Designing a minibinder against a saposin B-type domain

The target was a saposin B-type domain-containing protein from Percomorphaceae.

Target sequence: PATTCAFCIFLVKTLEDLLPKERTEGAVIKLLEEICHILPSTYRNQCEAVVDKFSKTVLDAILSYATPQTICALIHLCKGQEAPLVGQSASSCCH

Starting minibinder: MKKEVKKMLKLLENGNYDELVKEIRKNLKSEKYRRRMIKFVEYARMIRKEGKKEMIKLLPIFFALLFVLMKEKEENQ

A model of the two together, with the target as the first chain:
């Protein structure tokens, strides 16, 4: 958990630093698909699986400049701080 | 670019991290990018030691993604 979380934060931070200023869903998807074609063919099936696993939620977070911590929490590699829920944890979930 | 990526991915998969670092430095000019990719290798070592099989499968893909983006940025300066 701690290693996976730290790695995710590192990846997202590095990726966000490298992506062009004009991030669109289409541009990011196109980039991911181009990377799959640069990889040796033995990795291509794995690469296509990664592209398929990137949910709209993760892409939307990247495109809206969410922090690395927020993105990694969305994909459950880090514990998320969902601040709006802190003040209301007292009662309702146990109904 | 494919052959450089292929060579580095083989080194990564074989756990030949010292040689992988040498190839990273050969292929990237920016010291910032070199440090980032070397940090990637450190994470890859830890992930494999911990046996995170799902994440291990993703390492080559993320390596290639970052390396290609870094090379493109270096070539555009």
């Amino acid at each position: 958990p701690a290693t996976t979380c730290a790695f995710c934060i590192f990846l997202v931070k590095t990726l966000e630093d490298l992506l062009p200023k004009e991030r669109t869903e289409g541009a990011v998807i196109k980039l991911l698909e181009e990377i799959c074609h640069i990889l040796p063919s033995t990795y291509r099936n794995q690469c296509e699986a990664v592209v398929d696993k990137f949910s709209k939620t993760v892409l939307d977070a990247i495109l809206s400049y969410a922090t690395p911590q927020t993105i990694c929490a969305l994909i459950h590699l880090c514990k998320g701080q969902e601040a709006p829920l802190v003040g209301q944890s007292a009662s309702s979930c146990c109904h | 670019m494919k052959k450089e990526v292929k060579k580095m991915l083989k080194l990564l998969e074989n756990g030949n991290y010292d040689e992988l670092v040498k190839e990273i430095r050969k292929n990237l000019k920016s010291e910032k990018y070199r440090r980032r990719m070397i940090k990637f290798v450190e994470y890859a070592r830890m992930i494999r030691k911990e046996g995170k099989k799902e994440m291990i499968k993703l390492l080559p893909i993320f390596f290639a993604l970052l390396f290609v983006l870094m090379k493109e940025k270096e070539e555009n300066q």

All structures and effects described here came from computation, and none was measured by experiment.

The first design put leucine in place of the binder's Val5 and threonine in place of Ile61, and predicted affinity was about the same. In helix 4, Thr61 still lay against the target's Cys47 and Val50 and now hydrogen-bonded to its Gln46, which may explain why a polar group was tolerated. In helix 1, Leu5 gave up the valine's contact with target Ile38.

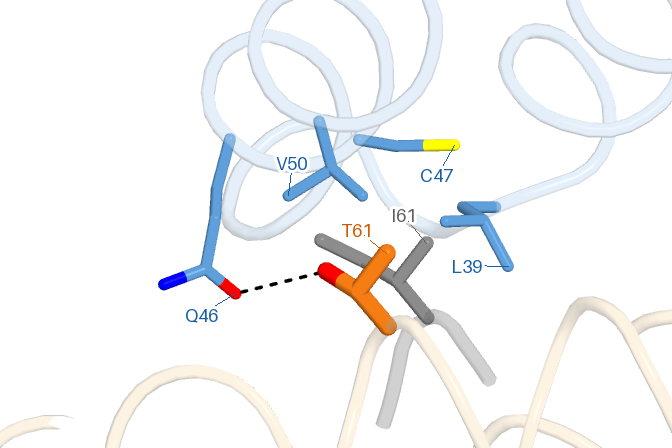
Threonine (new, orange) in place of Ile61 (old, gray), with target Gln46, Cys47 and Val50 in blue. These views use one predicted model apiece and draw its polar contacts as dashes; a bond that most other predictions lack is treated as absent in the text.

Aspartate in place of Tyr33 and glutamine in place of Tyr43, both in the binder's helix 3, were expected to make little difference. Asp33 only grazed target Leu18, and Gln43 kept target Phe7 but lost Ala6 and Phe10. A new salt bridge from binder Lys32 to target Asp17 may have offset the lost aromatic packing.

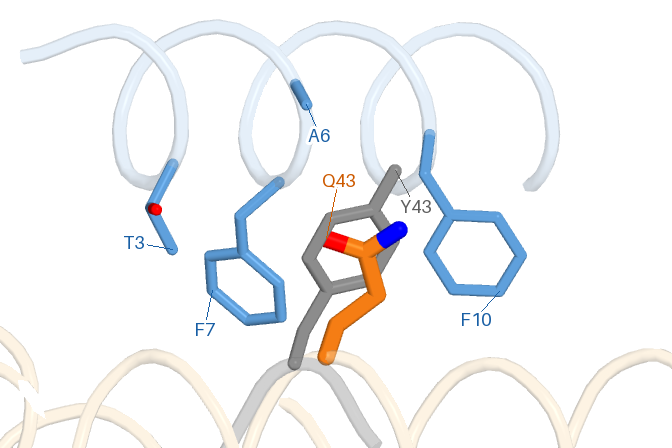
Glutamine in place of binder Tyr43, with target Ala6, Phe7 and Phe10.

Isoleucine in place of Leu9, phenylalanine in place of Arg36 and methionine in place of Phe40 left the binder's predicted affinity essentially unchanged. Phe36 rested on target Thr14, replacing the arginine's hydrogen bond to that residue and salt bridge to Asp17. Met40 held the target's Phe7 and Phe10 but not Leu11, while Ile9 shifted from target Pro40 and Tyr43 to Leu39.

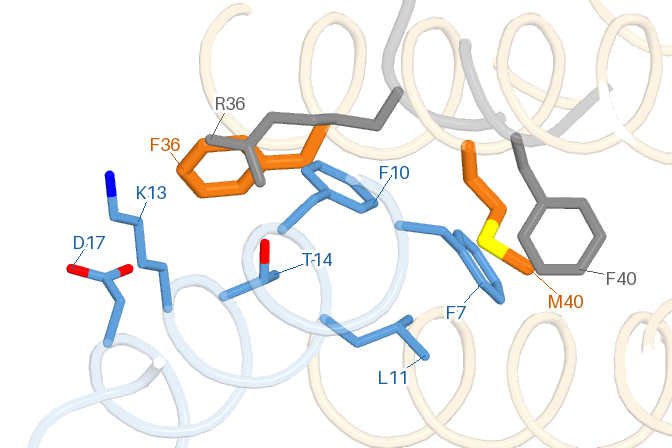
Methionine in place of Phe40 and phenylalanine in place of Arg36, with target Phe7, Phe10, Thr14 and Asp17.

With asparagine in place of Glu50 and phenylalanine in place of Leu66 in the binder, the complex was predicted to be about as stable. The ring reached beyond target Thr14 to Leu11, Leu15 and Leu18, but neighboring binder Leu65 lost some packing and Asn50 dropped the hydrogen bond to target Thr3. Gains and losses may have canceled.

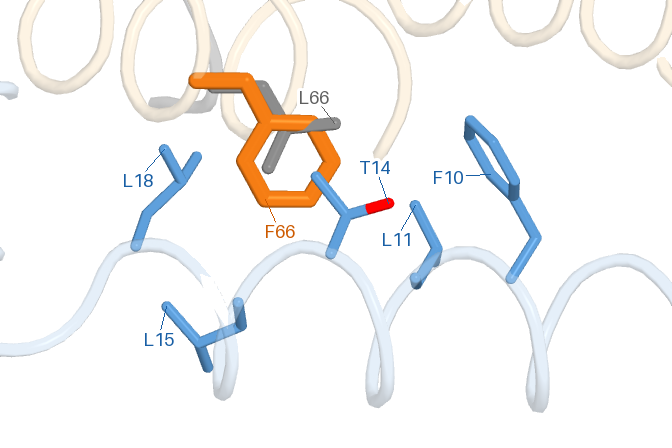
Phenylalanine in place of Leu66, with target Leu11, Thr14, Leu15 and Leu18.

Leucine in place of the binder's Phe40 and glutamate in place of Leu65 were predicted to destabilize the complex. The binder docked differently, with Leu40 retaining only target Phe7. Leu65 had nestled among the target's Leu15, Leu32 and Ile35, whereas glutamate found no lasting partner. Burying a charge there would probably be costly, though the lost ring could also have mattered.

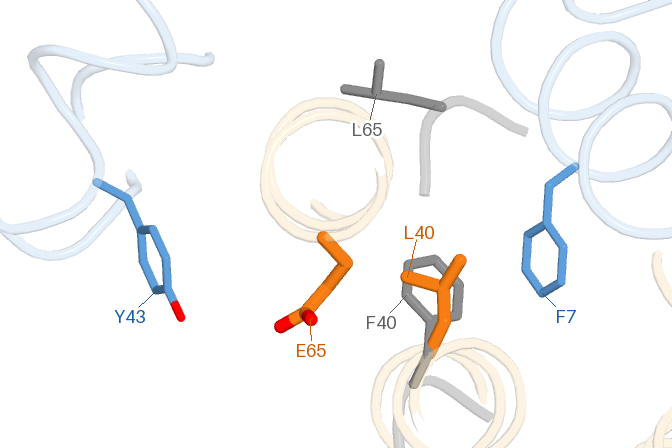
Leucine in place of Phe40 and glutamate in place of Leu65, with target Phe7 and Tyr43 and the old binder overlaid on the new pose.

Leucine in place of binder Arg36 and asparagine in place of Glu54 were expected neither to help nor to hurt. Leu36 lost the polar bonds to target Thr14 and Asp17, and position 54 had no consistent contact before or after. The contacts did not explain why the loss was tolerated.

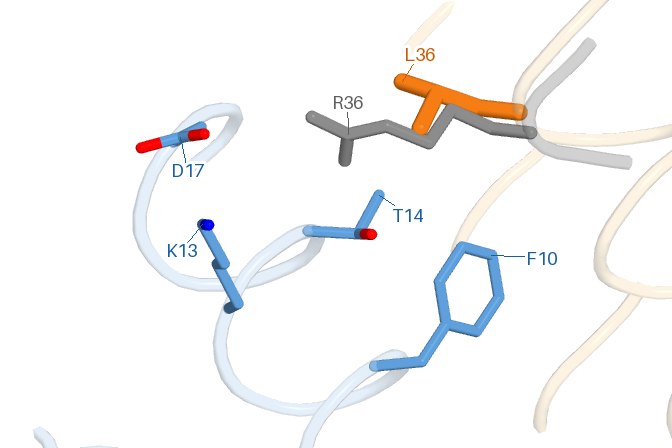
Leucine in place of Arg36, with target Phe10, Thr14 and Asp17.

The next design had arginine in place of Lys39, leucine in place of Phe62 and isoleucine in place of Val68, and its predicted affinity was higher. Leu62 reached target Phe7 as well as Leu11, while Arg39 stayed on target Phe10 and Ile68 on target Ile35 and Ile38. A closer hydrophobic fit along helix 4 was plausible, but no single edit could be credited. All three were carried forward, and this replaced the starting sequence as the working design.

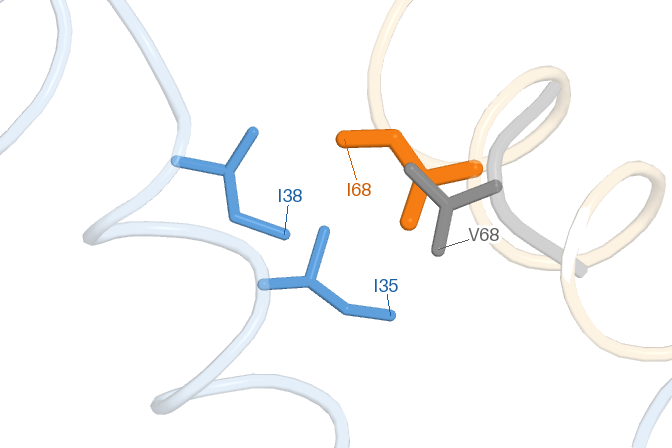
Isoleucine in place of Val68, with target Ile35 and Ile38.

Serine in place of Val5 and asparagine in place of Leu59 were expected to hurt the working design. Ser5 lost a faint contact with target Leu39. Asn59 still met target Phe7, but an amide sheds water less readily than leucine and probably suited that ring less well.

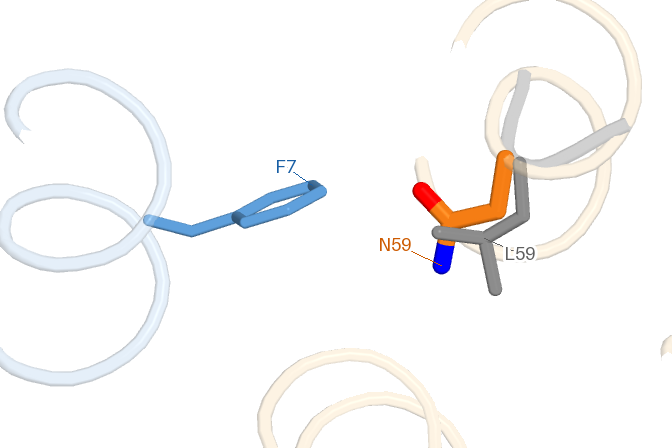
Asparagine in place of Leu59, with target Phe7.

Predicted affinity hardly moved with tyrosine in place of binder Leu58 and asparagine in place of Leu69. Leu69 had spanned the target's Leu18, Leu19, Leu31 and Ile35, of which asparagine kept only Leu31. Earlier in helix 4, Tyr58 settled against target Val50, which the leucine had merely brushed, perhaps compensating.

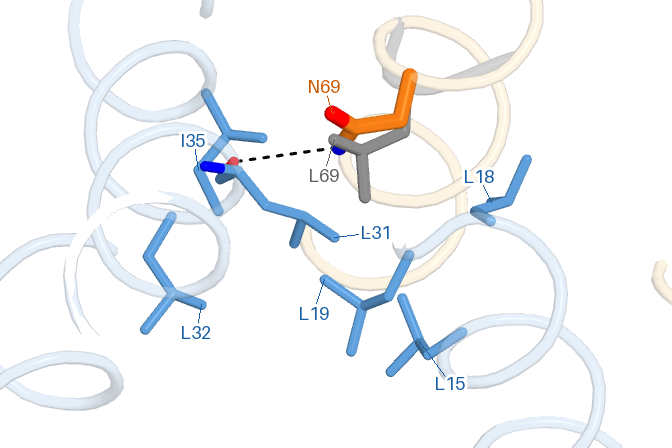
Asparagine in place of Leu69, with target Leu18, Leu19, Leu31 and Ile35.

Lysine back in place of Arg39, with aspartate in place of Lys52 in a binder loop, was predicted to leave stability much as it was. Either residue at 39 lay on target Phe10. Asp52 made a hydrogen bond to target Thr4, which the lysine had only skimmed, but the pair was not adopted.

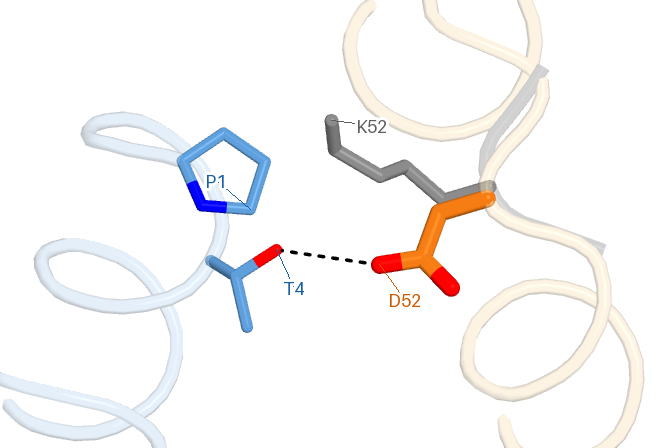
Aspartate in place of Lys52, with target Pro1 and Thr4.

In the binder's helix 1, glutamine in place of Lys6, valine in place of Leu9 and glycine in place of Glu13 gave similar predicted affinity. Glycine gave up a hydrogen bond to target Tyr43, while Gln6 gained one to the backbone of target Ile38. Val9 stayed on target Tyr43 and exchanged Pro40 for Leu39, so this edge appeared adaptable.

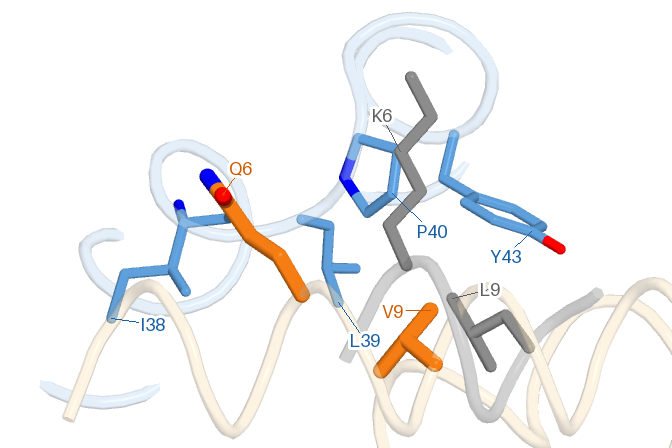
Valine in place of Leu9 and glutamine in place of Lys6, with target Ile38, Leu39, Pro40 and Tyr43.

Glutamate in place of binder Lys6 and leucine in place of Arg36 lowered predicted affinity. Glu6 remained on target Pro40, while Leu36 lost the salt bridge to target Asp17 and most of the packing on its Phe10 and Thr14. The same leucine had been tolerated earlier, so the charge reversal at 6 or the changed working design may have made the difference.

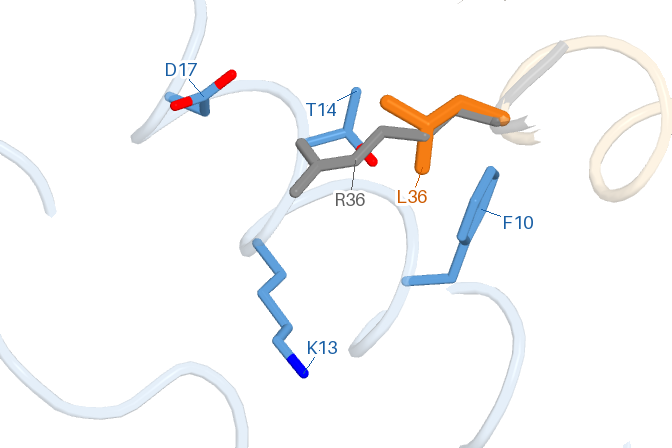
Leucine in place of Arg36, with target Phe10, Thr14 and Asp17.

Arginine in place of binder Lys32 and aspartate in place of Lys52 were predicted to stabilize the complex. Arg32 turned a marginal contact with target Asp17 into a salt bridge, and Asp52 again hydrogen-bonded to target Thr4. Asp52 had brought no net gain alongside Lys39, which hinted at a role for Arg32 without isolating it. Both edits joined the working design.

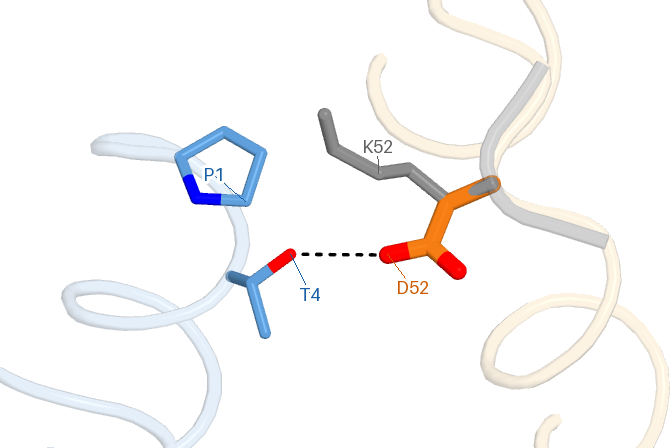
Aspartate in place of Lys52, with target Pro1 and Thr4.

Serine in place of Met1, lysine in place of Tyr33 and histidine in place of Ile47 were expected to hurt the binder. Lys33 lost the tyrosine's hold on target Leu18, and His47 set a more polar group against target Phe7 while also reaching Thr3. Ser1 had no lasting contact, and helix 1 slipped off target Pro40. Poorer hydrophobic coverage was a plausible cause.

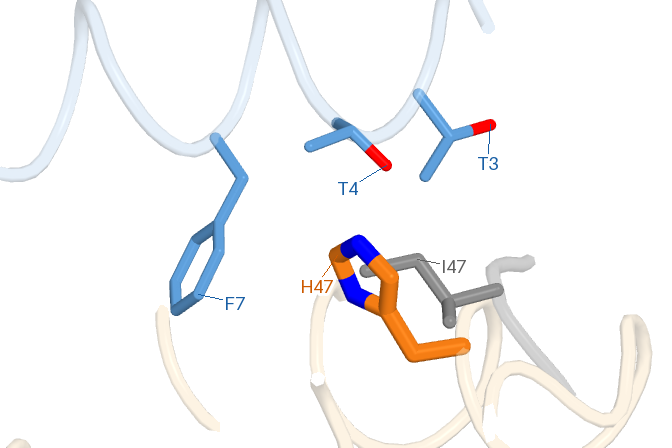
Histidine in place of Ile47, with target Thr3, Thr4 and Phe7.

With arginine in place of Lys2, lysine in place of Arg32 and tyrosine in place of Leu69, the binder's predicted affinity was far lower. Lys32 lost the salt bridge to target Asp17, and Tyr69 traded target Leu19 and Leu32 for Leu15. Arg2 gained a hydrogen bond to the backbone of target His37, but the missing bridge and a bulky phenol among aliphatic side chains may have outweighed it.

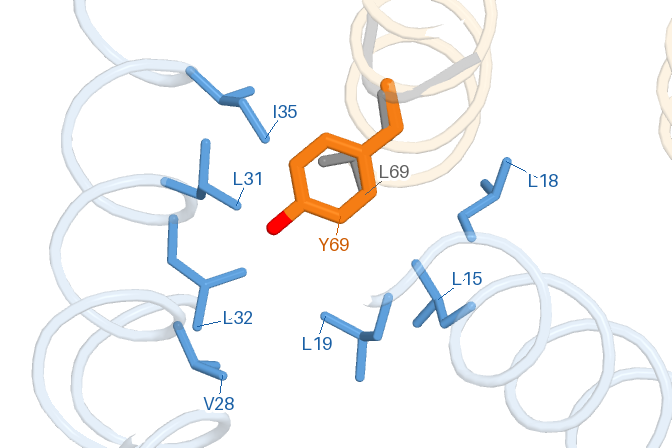
Tyrosine in place of Leu69, with target Leu15, Leu18, Leu19, Leu31, Leu32 and Ile35.

Isoleucine in place of binder Met46 and arginine in place of Leu62 were predicted to destabilize the complex severely. The binder could not be placed reliably, so its new contacts were unknown. Met46 had scarcely reached target Thr3, whereas Leu62 had sat on target Phe7, making a charge in that hydrophobic spot the likelier cause.

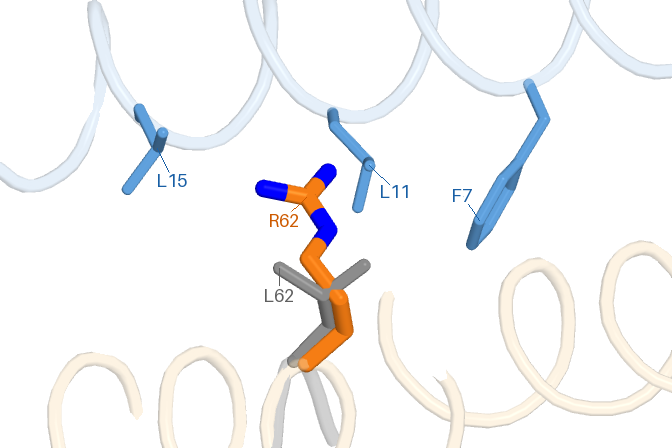
Arginine in place of Leu62, overlaid on the earlier design's pose, with target Phe7, Leu11 and Leu15.

Lysine in place of binder Arg36 and leucine in place of Met55 gave lower predicted affinity. Although still positive, Lys36 made neither the salt bridge to target Asp17 nor the hydrogen bond to its Thr14, perhaps because reaching both required arginine's broad guanidinium group. Leu55 exchanged target Leu77 for Thr4, and binder Asp52 lost its bond to that threonine.

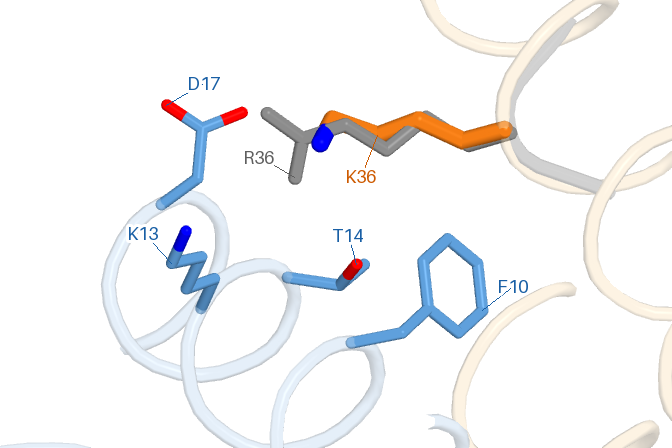
Lysine in place of Arg36, with target Phe10, Thr14 and Asp17.

Leucine in place of the binder's Tyr43 and arginine in place of Lys73 were expected to hurt. Leu43 kept target Phe7 and Phe10 but lost Ala6, and Arg73 swapped packing on target Leu18 for a hydrogen bond to its backbone. The bridge from binder Arg32 to target Asp17 also disappeared. Since glutamine had been tolerated at 43, losing the ring may not have been the whole explanation.

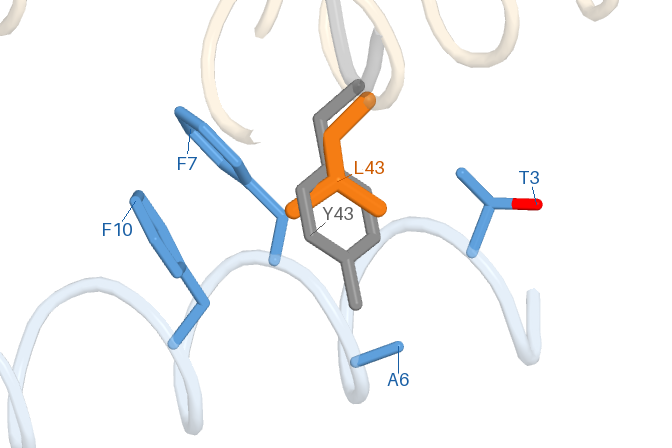
Leucine in place of binder Tyr43, with target Ala6, Phe7 and Phe10.

Phenylalanine in place of Glu13, tryptophan in place of Tyr43 and isoleucine in place of Leu59 lowered the binder's predicted affinity. Trp43 added target Thr3 to its contacts, and Phe13 traded a hydrogen bond for packing on target Leu39, Pro40 and Tyr43. However, Ile59 left target Phe7, and binder Leu9 came off target Pro40 and Tyr43. Those losses may have cost more than the larger rings supplied.

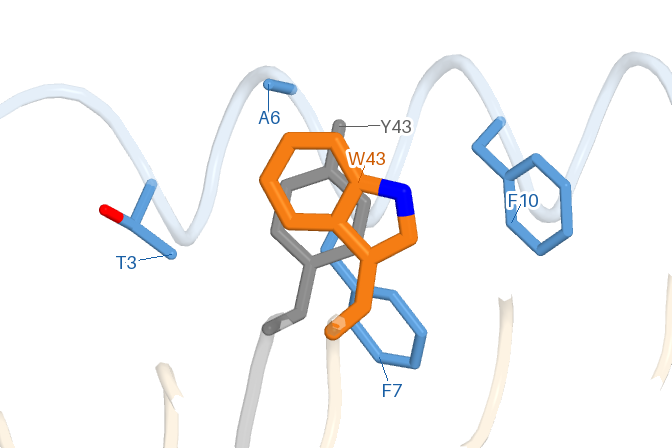
Tryptophan in place of binder Tyr43, with target Thr3, Ala6, Phe7 and Phe10.

The best design overall carried Arg32, Arg39, Asp52, Leu62 and Ile68, with a confidently modeled interface and higher predicted affinity than the start.

Final sequence: MKKEVKKMLKLLENGNYDELVKEIRKNLKSERYRRRMIRFVEYARMIRKEGDKEMIKLLPILFALLFILMKEKEENQ

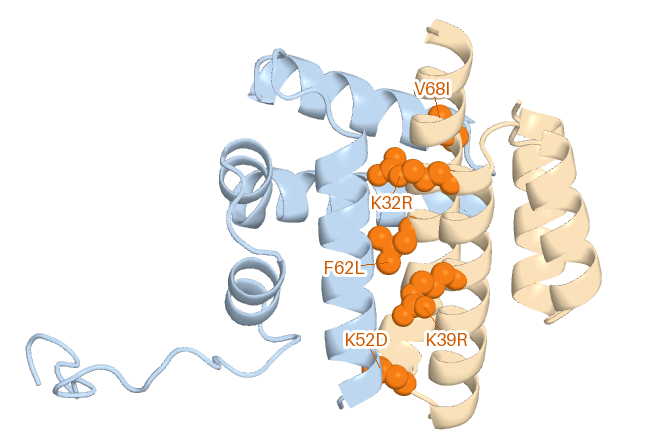
The final complex, with the target pale blue, the binder pale orange and the edited side chains as orange spheres.

The predictions favored a binder whose helices 3 and 4 presented a broad hydrophobic face. Binder Phe40, Tyr43, Ile47, Met55, Leu59 and Leu62 surrounded target Phe7, with the two aromatics and Arg39 also covering target Phe10. Aliphatic side chains at binder positions 65, 66, 68 and 69 suited the target's leucines and isoleucines from Leu15 to Ile38, and binder Tyr33 covered target Leu18. Around this core, the favored polar groups were arginines at 32 and 36 facing target Asp17, and aspartate at 52 facing target Thr4.

The predictions argued against charge at binder positions 62 and 65, asparagine or isoleucine at 59, histidine at 47, tyrosine at 69, and lysine in place of Arg32 or Arg36, although each warning came from combined edits. Helix 1 and position 61 appeared more forgiving. Larger rings brought no net predicted gain in the combinations tried, and the favored binder had well-fitting nonpolar side chains in the middle and paired polar groups at the rim.